# Designing a nanobody against an AraC family regulator

The target is an AraC family transcriptional regulator from Sphingomonadaceae.

Target sequence: MLETARSALGDGAGRPRGPWLLLLSEVLLLAGKQVEFIHHAERPWSSATFSGSRHTIALAFEGVDAIVEGEALIAALPDHEFTVPGRIVADAAIAAVDHAAGPPARMTVEVELLLLDDC

Starting nanobody, numbered sequentially rather than by an antibody scheme: QVQLQESGGGLVQAGGSLRLSCAASGSTSGINGTGWYRQAPGKEREFVAAIYSDGSTYYRDSVKGRFTISRDNAKNTVYLQMNSLKPEDTAVYYCAALSDLGGRYELYWGQGTQVTVSS

Backbone model:
């Protein structure tokens, strides 16, 4: 298993839980009820002008009905208006889609979000 | 499995107040956060307020200072006190709970309660 437990140092140490959980809640709103959450990672991000964090959320959709919901997520994500108080969601993109033939068929989707500090 | 039951919606004049309640039952030990979303006709469901297990609270900017979210852990109930209500607050209000059981995140929804603010 490649995935390790989030470390206190790498998980936005000292940050309130709510901001990334709000992101996750809105991604899950778009993904429907049949989604499986796989993984979340948060990394600091900066440019010459801005600072913030980059979030990766990995999701899986198993079976035909779930995969249809995952395709709806893929279509809706770029236009979704996220609400994260104190931050601006500057980018929301599908970073990867992987398909495994069944049975059951399985689709894995990786979402990447860029949050900019608002203050 | 988590079940959420909203109450407290209704019709109120602009400037008035309402208090919404969201009672959680079932497997509630995994709930990381509980909050409120709302959906007006023809609009996307949007975030209103949330309270997380660490006590942190978050508000949509347009309700900040007018709405207060609070929690009674003994009753497994979250409240949304809505003061200085405006016609634009008219919507169906949904309770949402984010459950985390060993890294498995699931978002649960109530049935919604109508809030109508007349001018």
């Amino acid at each position: 298993m490649l995935e390790t437990a989030r470390s206190a140092l790498g998980d936005g140490a000292g940050r309130p839980r709510g901001p990334w959980l709000l992101l996750l809640s809105e991604v899950l709103l778009l993904a429907g009820k049949q989604v499986e959450f796989i993984h979340h990672a948060e990394r600091p991000w900066s440019s010459a002008t801005f600072s913030g964090s980059r979030h990766t959320i990995a999701l899986a959709f198993e079976g035909v009905d779930a995969i249809v919901e995952g395709e709806a997520l893929i279509a809706a994500l770029p236009d979704h208006e996220f609400t994260v108080p104190g931050r601006i969601v500057a980018d929301a993109a599908i970073a990867a889609v992987d398909h495994a033939a069944g049975p059951p068929a399985r689709m894995t989707v990786e979402v990447e979000l860029l949050l900019l500090d608002d203050c | 499995q988590v079940q959420l039951q909203e109450s407290g919606g209704g019709l109120v004049q602009a400037g008035g107040s309402l208090r919404l309640s969201c009672a959680a039952s079932g497997s509630t030990s995994g709930i990381n956060g509980t909050g409120w979303y709302r959906q007006a006709p023809g609009k996307e469901r949007e975030f209103v307020a949330a309270i997380y297990s660490d006590g942190s609270t978050y508000y949509r900017d347009s309700v900040k200072g007018r709405f207060t979210i609070s929690r009674d852990n003994a009753k497994n109930t979250v409240y949304l006190q809505m003061n200085s209500l405006k016609p634009e607050d008219t919507a169906v209000y949904y309770c949402a709970a984010l459950s985390d059981l060993g890294g498995r995140y699931e978002l649960y929804w109530g049935q919604g309660t109508q809030v109508t603010v007349s001018s």

All structures and outcomes here are computed predictions, not laboratory measurements.

## Round 1

What does Tyr52→Leu/Leu107→Trp do to the starting nanobody, our first working design? The binder's Tyr52, in CDR2, rests against target Gly18, Leu21 and Leu22, while its Leu107, in CDR3, meets target Ser25 and Leu28.

The pair is predicted to impair binding greatly and is dropped. The model cannot place the variant reliably, so its contacts are unknown. Tryptophan may crowd the target helix, but either mutation could be responsible.

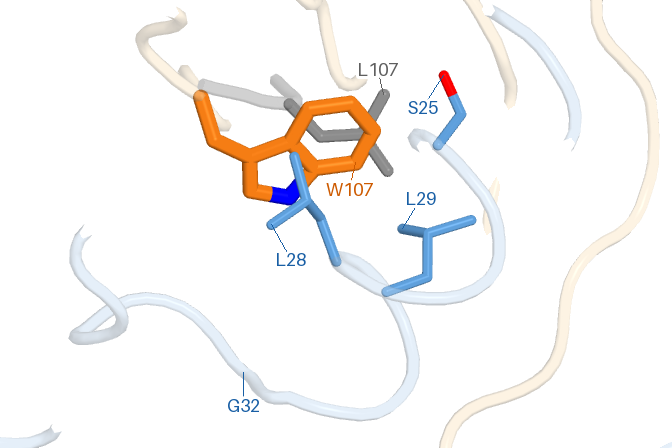
Binder Leu107→Trp, with the old side chain gray, the new one orange, and target Ser25, Leu28, Leu29 and Gly32 blue. In every panel, a dashed line is a polar contact in that particular model; the description keeps to bonds found in a majority of the models.

## Round 2

How does Tyr52→Val/Gly103→Ile fare? Binder Tyr52 contacts target Gly18, Leu21 and Leu22, and Gly103 in CDR3 grazes target Phe37.

By the model, this variant is far less likely to bind, and it is set aside. No dependable complex emerges. Replacing a flexible glycine could distort CDR3, though the two effects are not separated here.

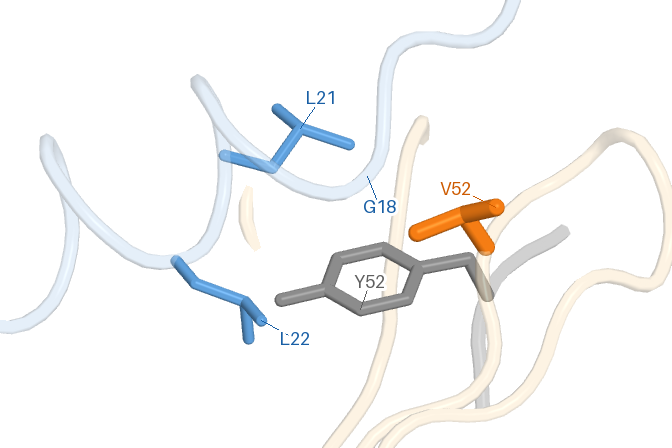
Binder Tyr52→Val beside target Gly18, Leu21 and Leu22.

## Round 3

What follows from Tyr105→Asp? This CDR3 tyrosine lies against target Trp20, Leu21, Leu24 and Phe37.

The mutation is predicted to diminish binding sharply, so tyrosine stays. The new contacts are uncertain, but a short, charged side chain probably cannot replace a ring on so hydrophobic a patch.

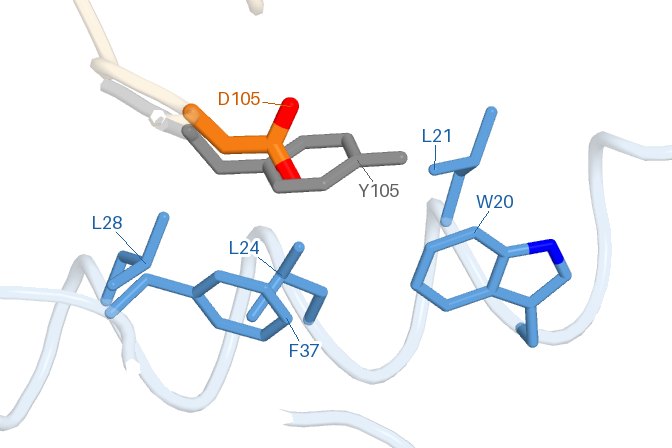
Binder Tyr105→Asp, overlaid on the working design's pose, with target Trp20, Leu21, Leu24 and Phe37.

## Round 4

What about Ser53→Thr/Leu107→Lys? Ser53 in CDR2 has no lasting contact with the target, whereas binder Leu107 touches target Ser25 and Leu28.

Binding becomes much less likely, by the model, and the working design stands. The binder's placement is unresolved. A charge next to the target's leucines is the likelier cause, although lysine is not tested alone.

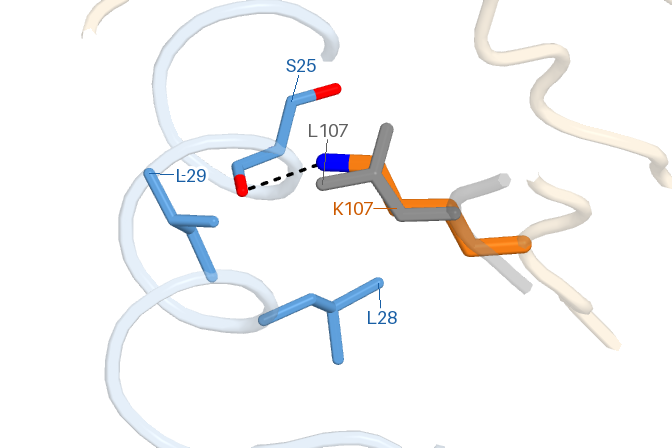
Binder Leu107→Lys near target Ser25, Leu28 and Leu29.

## Round 5

How does the design respond to Tyr52→Pro/Tyr105→Lys? Binder Tyr52 meets target Gly18, Leu21 and Leu22, and binder Tyr105 covers target Trp20, Leu21, Leu24 and Phe37.

These mutations are predicted to impair binding severely and are discarded. With no trustworthy structure, the reasons are guesses: lysine may suit the hydrophobic patch poorly, and proline may strain the CDR2 backbone.

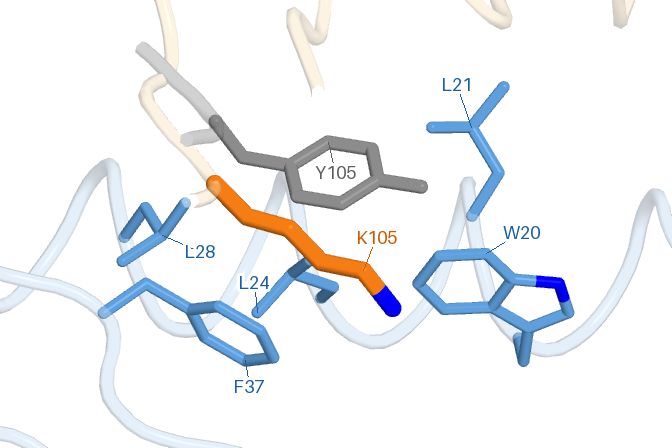
Binder Tyr105→Lys with target Trp20, Leu21, Leu24 and Phe37.

## Round 6

What is the effect of Asn32→Asp/Tyr58→Arg? Asn32 in CDR1 brushes target Leu21, and Tyr58 in CDR2 sits against target Gly18, Pro19, Leu22 and Pro85.

The model finds this variant far less likely to bind, and neither mutation is kept. Its contacts cannot be assigned. Both mutations bring charge to largely nonpolar surfaces, which may be costly.

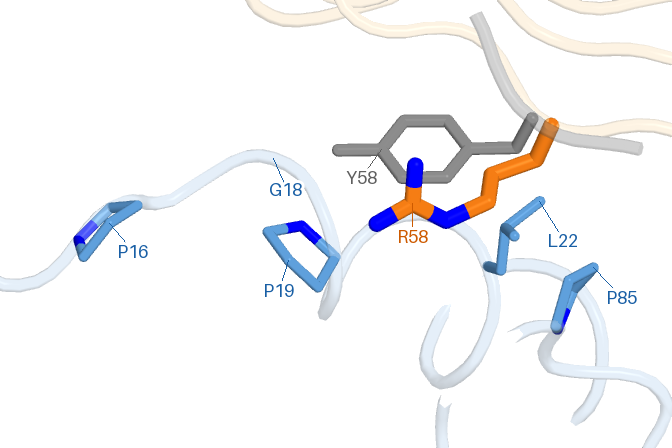
Binder Tyr58→Arg among target Gly18, Pro19, Leu22 and Pro85.

## Round 7

Where does Ser53→Gln/Leu107→Tyr lead? Binder Ser53 has no regular partner on the target, and binder Leu107 adjoins target Ser25 and Leu28.

The pair is predicted to diminish binding greatly and is left behind. No clear binding arrangement appears. Tyrosine, like tryptophan, may be too bulky here, though glutamine could contribute.

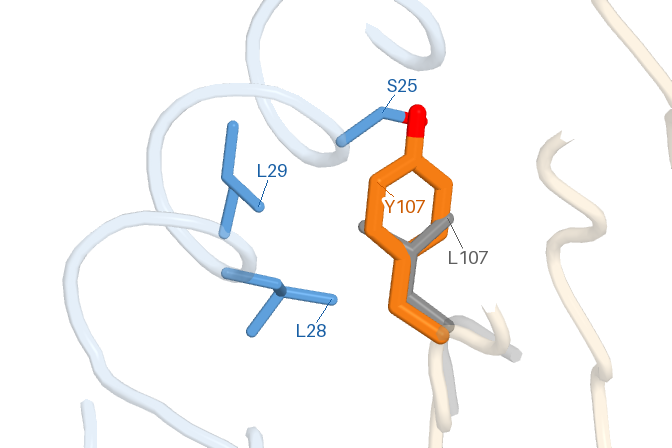
Binder Leu107→Tyr beside target Ser25, Leu28 and Leu29.

## Round 8

What does Leu107→Phe do alone? It replaces the binder side chain facing target Ser25 and Leu28 with another hydrophobic one.

This is predicted to impair binding heavily, so leucine remains. Although the complex is uncertain, the single mutation suggests that hydrophobicity is not enough: a rigid ring seems to fit the helix less well than leucine.

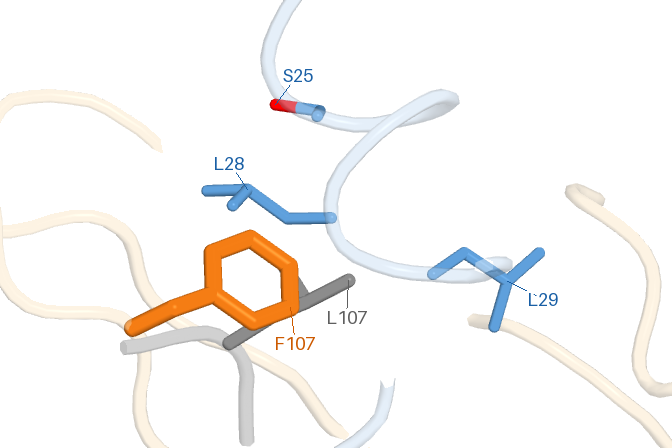
Binder Leu107→Phe with target Ser25, Leu28 and Leu29.

## Round 9

How does Ser53→Ile/Leu98→Asp turn out? Binder Ser53 makes no consistent target contact, while Leu98 in CDR3 leans on target Leu21.

By the model, the variant is much less likely to bind, and it is dropped. It has no well-defined position on the target. Burying a carboxylate against leucine is a plausible cause, but isoleucine's share is unknown.

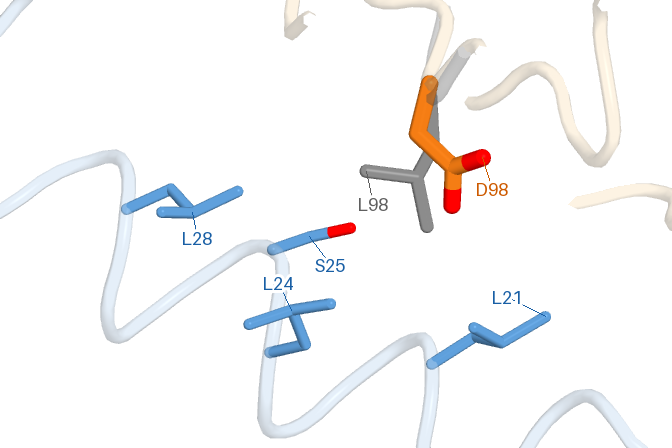
Binder Leu98→Asp, superimposed on the working design's pose, with target Leu21, Leu24, Ser25 and Leu28.

## Round 10

What happens with Asn32→Val/Leu107→Ile? Binder Asn32 just reaches target Leu21, and binder Leu107 contacts target Ser25 and Leu28.

The pair is predicted to diminish binding, though less drastically than the earlier mutations, and is not adopted. The contacts are again unclear. Isoleucine keeps leucine's size but branches closer to the backbone, which may spoil the fit. Valine could also be responsible.

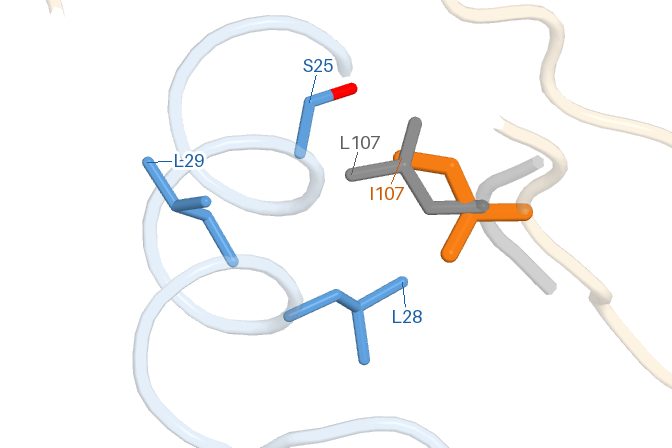
Binder Leu107→Ile, overlaid on the working design's pose, near target Ser25, Leu28 and Leu29.

## Round 11

What comes of Asn32→Phe/Tyr58→Asn? Binder Asn32 skims target Leu21, and binder Tyr58 spans target Gly18, Pro19, Leu22 and Pro85.

The model makes binding far less likely, so the working design is unchanged. No reliable interface is found. Asparagine may be too small and polar to cover the prolines, or phenylalanine too large for its site.

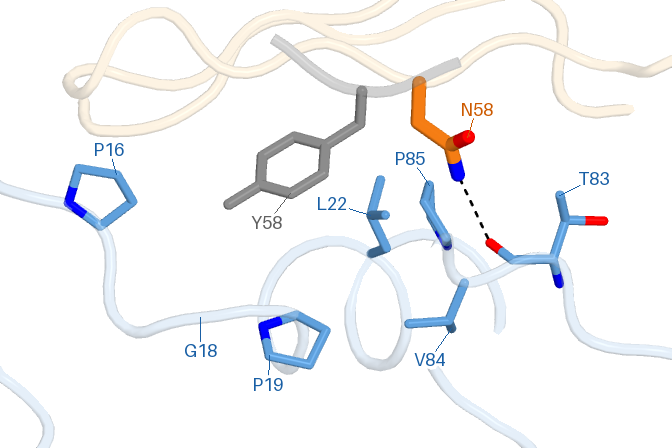
Binder Tyr58→Asn with target Gly18, Pro19, Leu22 and Pro85.

## Round 12

How does Asp54→Trp compare? This CDR2 aspartate makes only glancing contact with target Pro16 and Arg17.

The mutation is predicted to impair binding greatly and is rejected. The variant cannot be placed with any certainty, and the light original contacts do not explain so large an effect. A lost attraction to target Arg17 is one possibility.

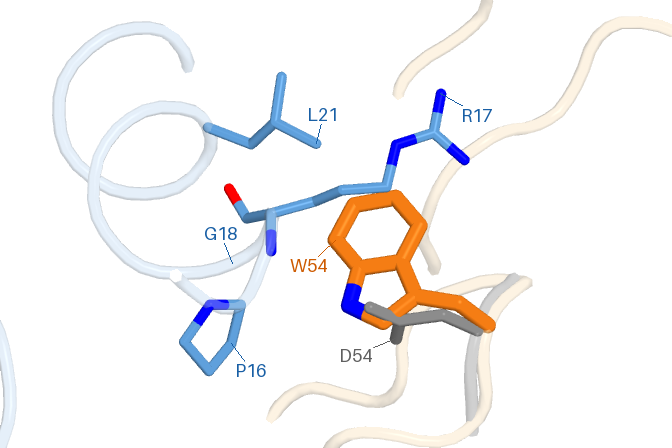
Binder Asp54→Trp, superimposed on the working design's pose, with target Pro16, Arg17, Gly18 and Leu21.

## Round 13

What does Tyr59→Phe/Gly103→Tyr change? Tyr59 in CDR2 lightly touches target Pro85, as binder Gly103 does target Phe37.

This variant is much less likely to bind, by the model, and is discarded. Its geometry is unresolved. As in round 2, CDR3 may need glycine's flexibility, although neither round isolates that position.

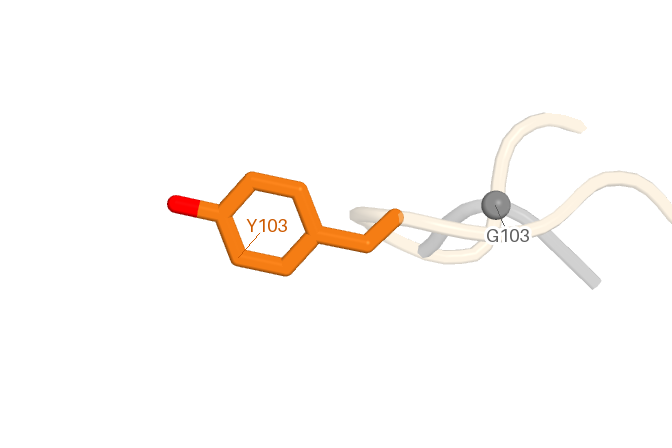
Binder Gly103→Tyr, with no target residue near enough to draw.

## Round 14

How does Ser53→Thr/Tyr59→Thr fare? Binder Ser53 lacks a stable target contact, and binder Tyr59 grazes target Pro85.

The pair is predicted to improve binding, and this variant becomes the working design. Binder Thr53 still has no regular partner, Thr59 still only brushes target Pro85, and a hydrogen bond from binder Glu44 to target His80 disappears. These contacts do not explain the gain. Threonine might steady the backbone around CDR2, but neither mutation can be credited alone.

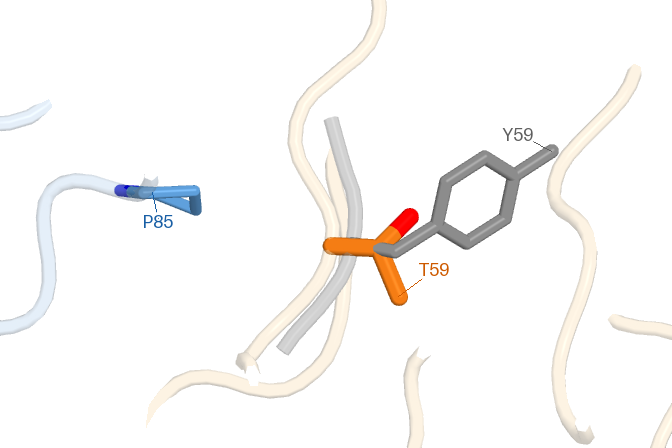
Binder Tyr59→Thr beside target Pro85.

## Round 15

What does Tyr58→Val do to the new working design? Here binder Tyr58 rests on target Pro19, Leu22 and Pro85.

It is predicted to diminish binding steeply, so tyrosine is retained. The model offers no dependable contacts. Valine is nonpolar, so together with the arginine and asparagine variants, this suggests that the site needs the reach of a broad ring.

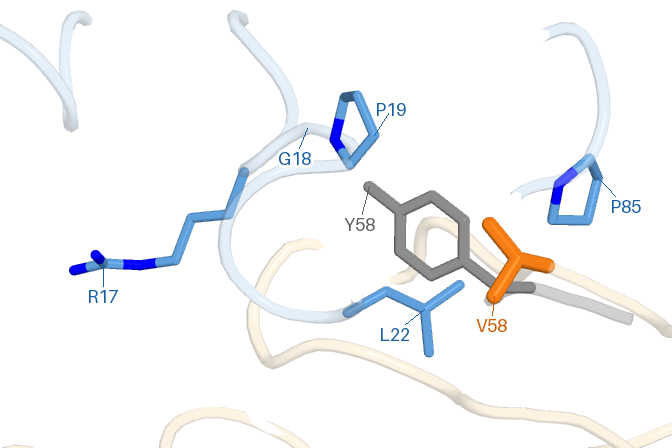
Binder Tyr58→Val near target Pro19, Leu22 and Pro85.

## Round 16

What about Tyr52→Val by itself? In the working design, binder Tyr52 lies against target Leu21 and Leu22.

The mutation is predicted to boost binding greatly and joins the working design. Binder Val52 keeps only the contact with target Leu21. Elsewhere, binder Asn32 gains a hydrogen bond to target Arg17, and binder Tyr105 loses contact with target Leu21. A compact hydrophobic side chain may let the loops settle better around the helix. This points to Gly103→Ile as the problem in round 2, although that variant also lacks the two new threonines.

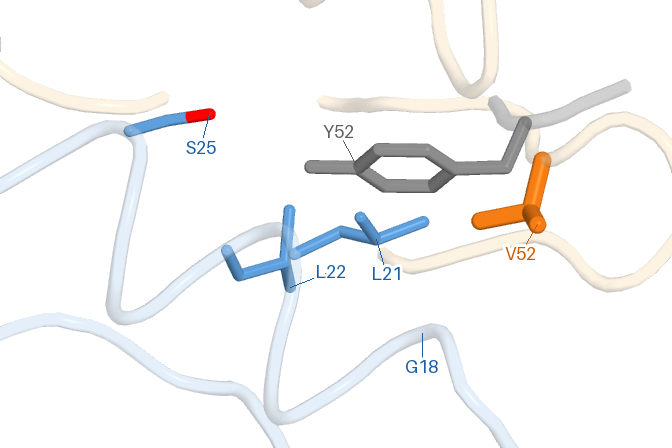
Binder Tyr52→Val with target Gly18, Leu21, Leu22 and Ser25.

## Round 17

What follows from Asn32→Phe/Leu98→Asn? Binder Asn32 now hydrogen-bonds to target Arg17 and touches target Leu21, while binder Leu98 meets target Leu21 and Leu24.

By the model, binding is far less likely, and both mutations are dropped. No convincing complex forms. Phenylalanine's side chain cannot make the hydrogen bond, and asparagine puts a polar group against leucines, so either could account for the loss.

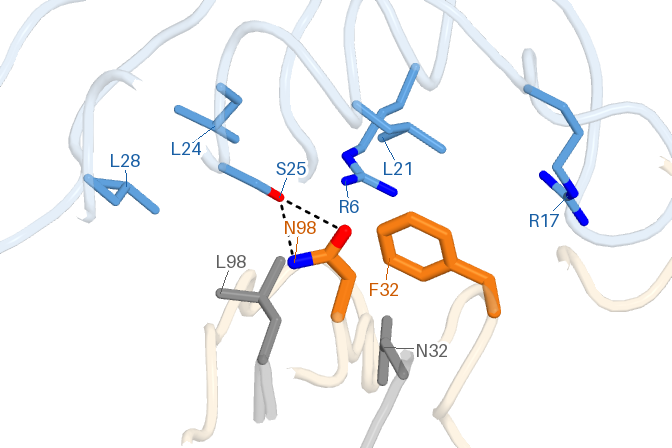
Binder Asn32→Phe/Leu98→Asn with target Arg17, Leu21, Leu24, Ser25 and Leu28.

## Round 18

How does the design respond to Asp100→Asn/Glu106→Lys? Neither of these acidic CDR3 residues holds a lasting contact with the target.

The pair is predicted to improve binding and is carried forward. Binder Asn100 still has no consistent partner, while binder Lys106 just reaches target Leu28 and Lys33. Such faint contacts explain little. The loop's more positive charge may alter its shape or long-range interactions, and the two contributions cannot be separated.

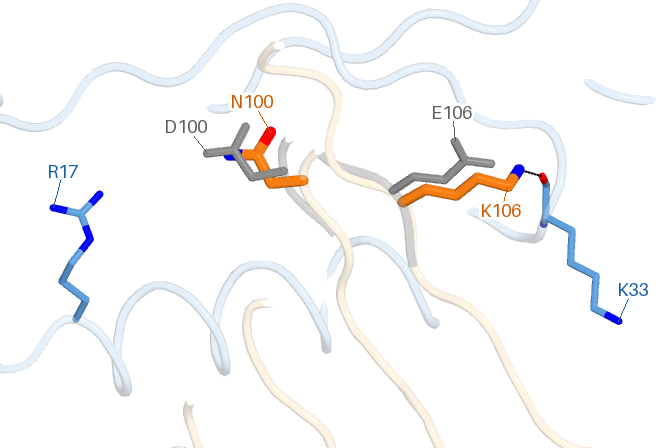
Binder Asp100→Asn/Glu106→Lys with target Arg17 and Lys33.

## The resulting design

The best design overall carries Tyr52→Val/Ser53→Thr/Tyr59→Thr/Asp100→Asn/Glu106→Lys. The model places it confidently and finds it far more likely to bind than the starting nanobody.

Final sequence: QVQLQESGGGLVQAGGSLRLSCAASGSTSGINGTGWYRQAPGKEREFVAAIVTDGSTYTRDSVKGRFTISRDNAKNTVYLQMNSLKPEDTAVYYCAALSNLGGRYKLYWGQGTQVTVSS

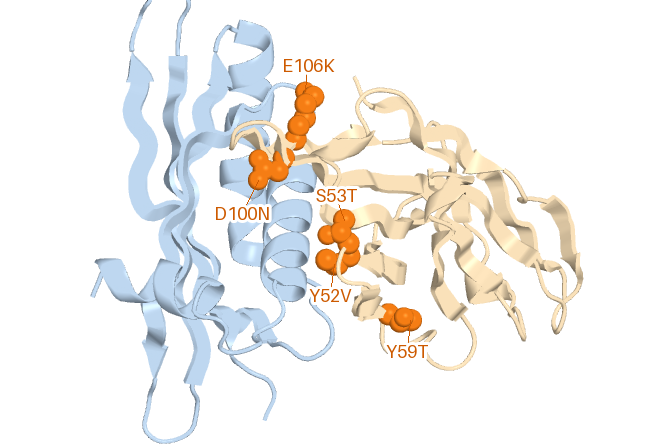
The whole final complex, with the target pale blue, the binder pale orange, and side chains that differ from the start as orange spheres.

## What this target wants from a binder

The predictions favor closely fitted hydrophobic contacts along the target's leucine-rich helix. They favor aromatic rings at binder Tyr58, over target Pro19, Leu22 and Pro85, and at binder Tyr105, over target Trp20, Leu24 and Phe37. Leucine suits binder position 98, against target Leu21 and Leu24, and position 107, against target Ser25, Leu28 and Leu29. Beside target Leu21, the model prefers a compact valine to tyrosine at binder position 52.

The framework also contributes, though no round tests it. Binder Phe47 covers target Leu22, Thr83 and Pro85, and binder Tyr37, Arg45 and Trp109 surround target Leu29. Modelled hydrogen bonds join binder Tyr37 to target Glu26 and binder Arg60 to target Thr83.

In the binder, the predictions argue against small or charged residues at 58 and 105, rings at 107, and tryptophan at 54. More tentatively, because the evidence comes from paired mutations, they favor keeping Asn32 and Gly103, avoiding polar residues at 98 and 107, placing threonines at 53 and 59, and pairing Asn100 with Lys106.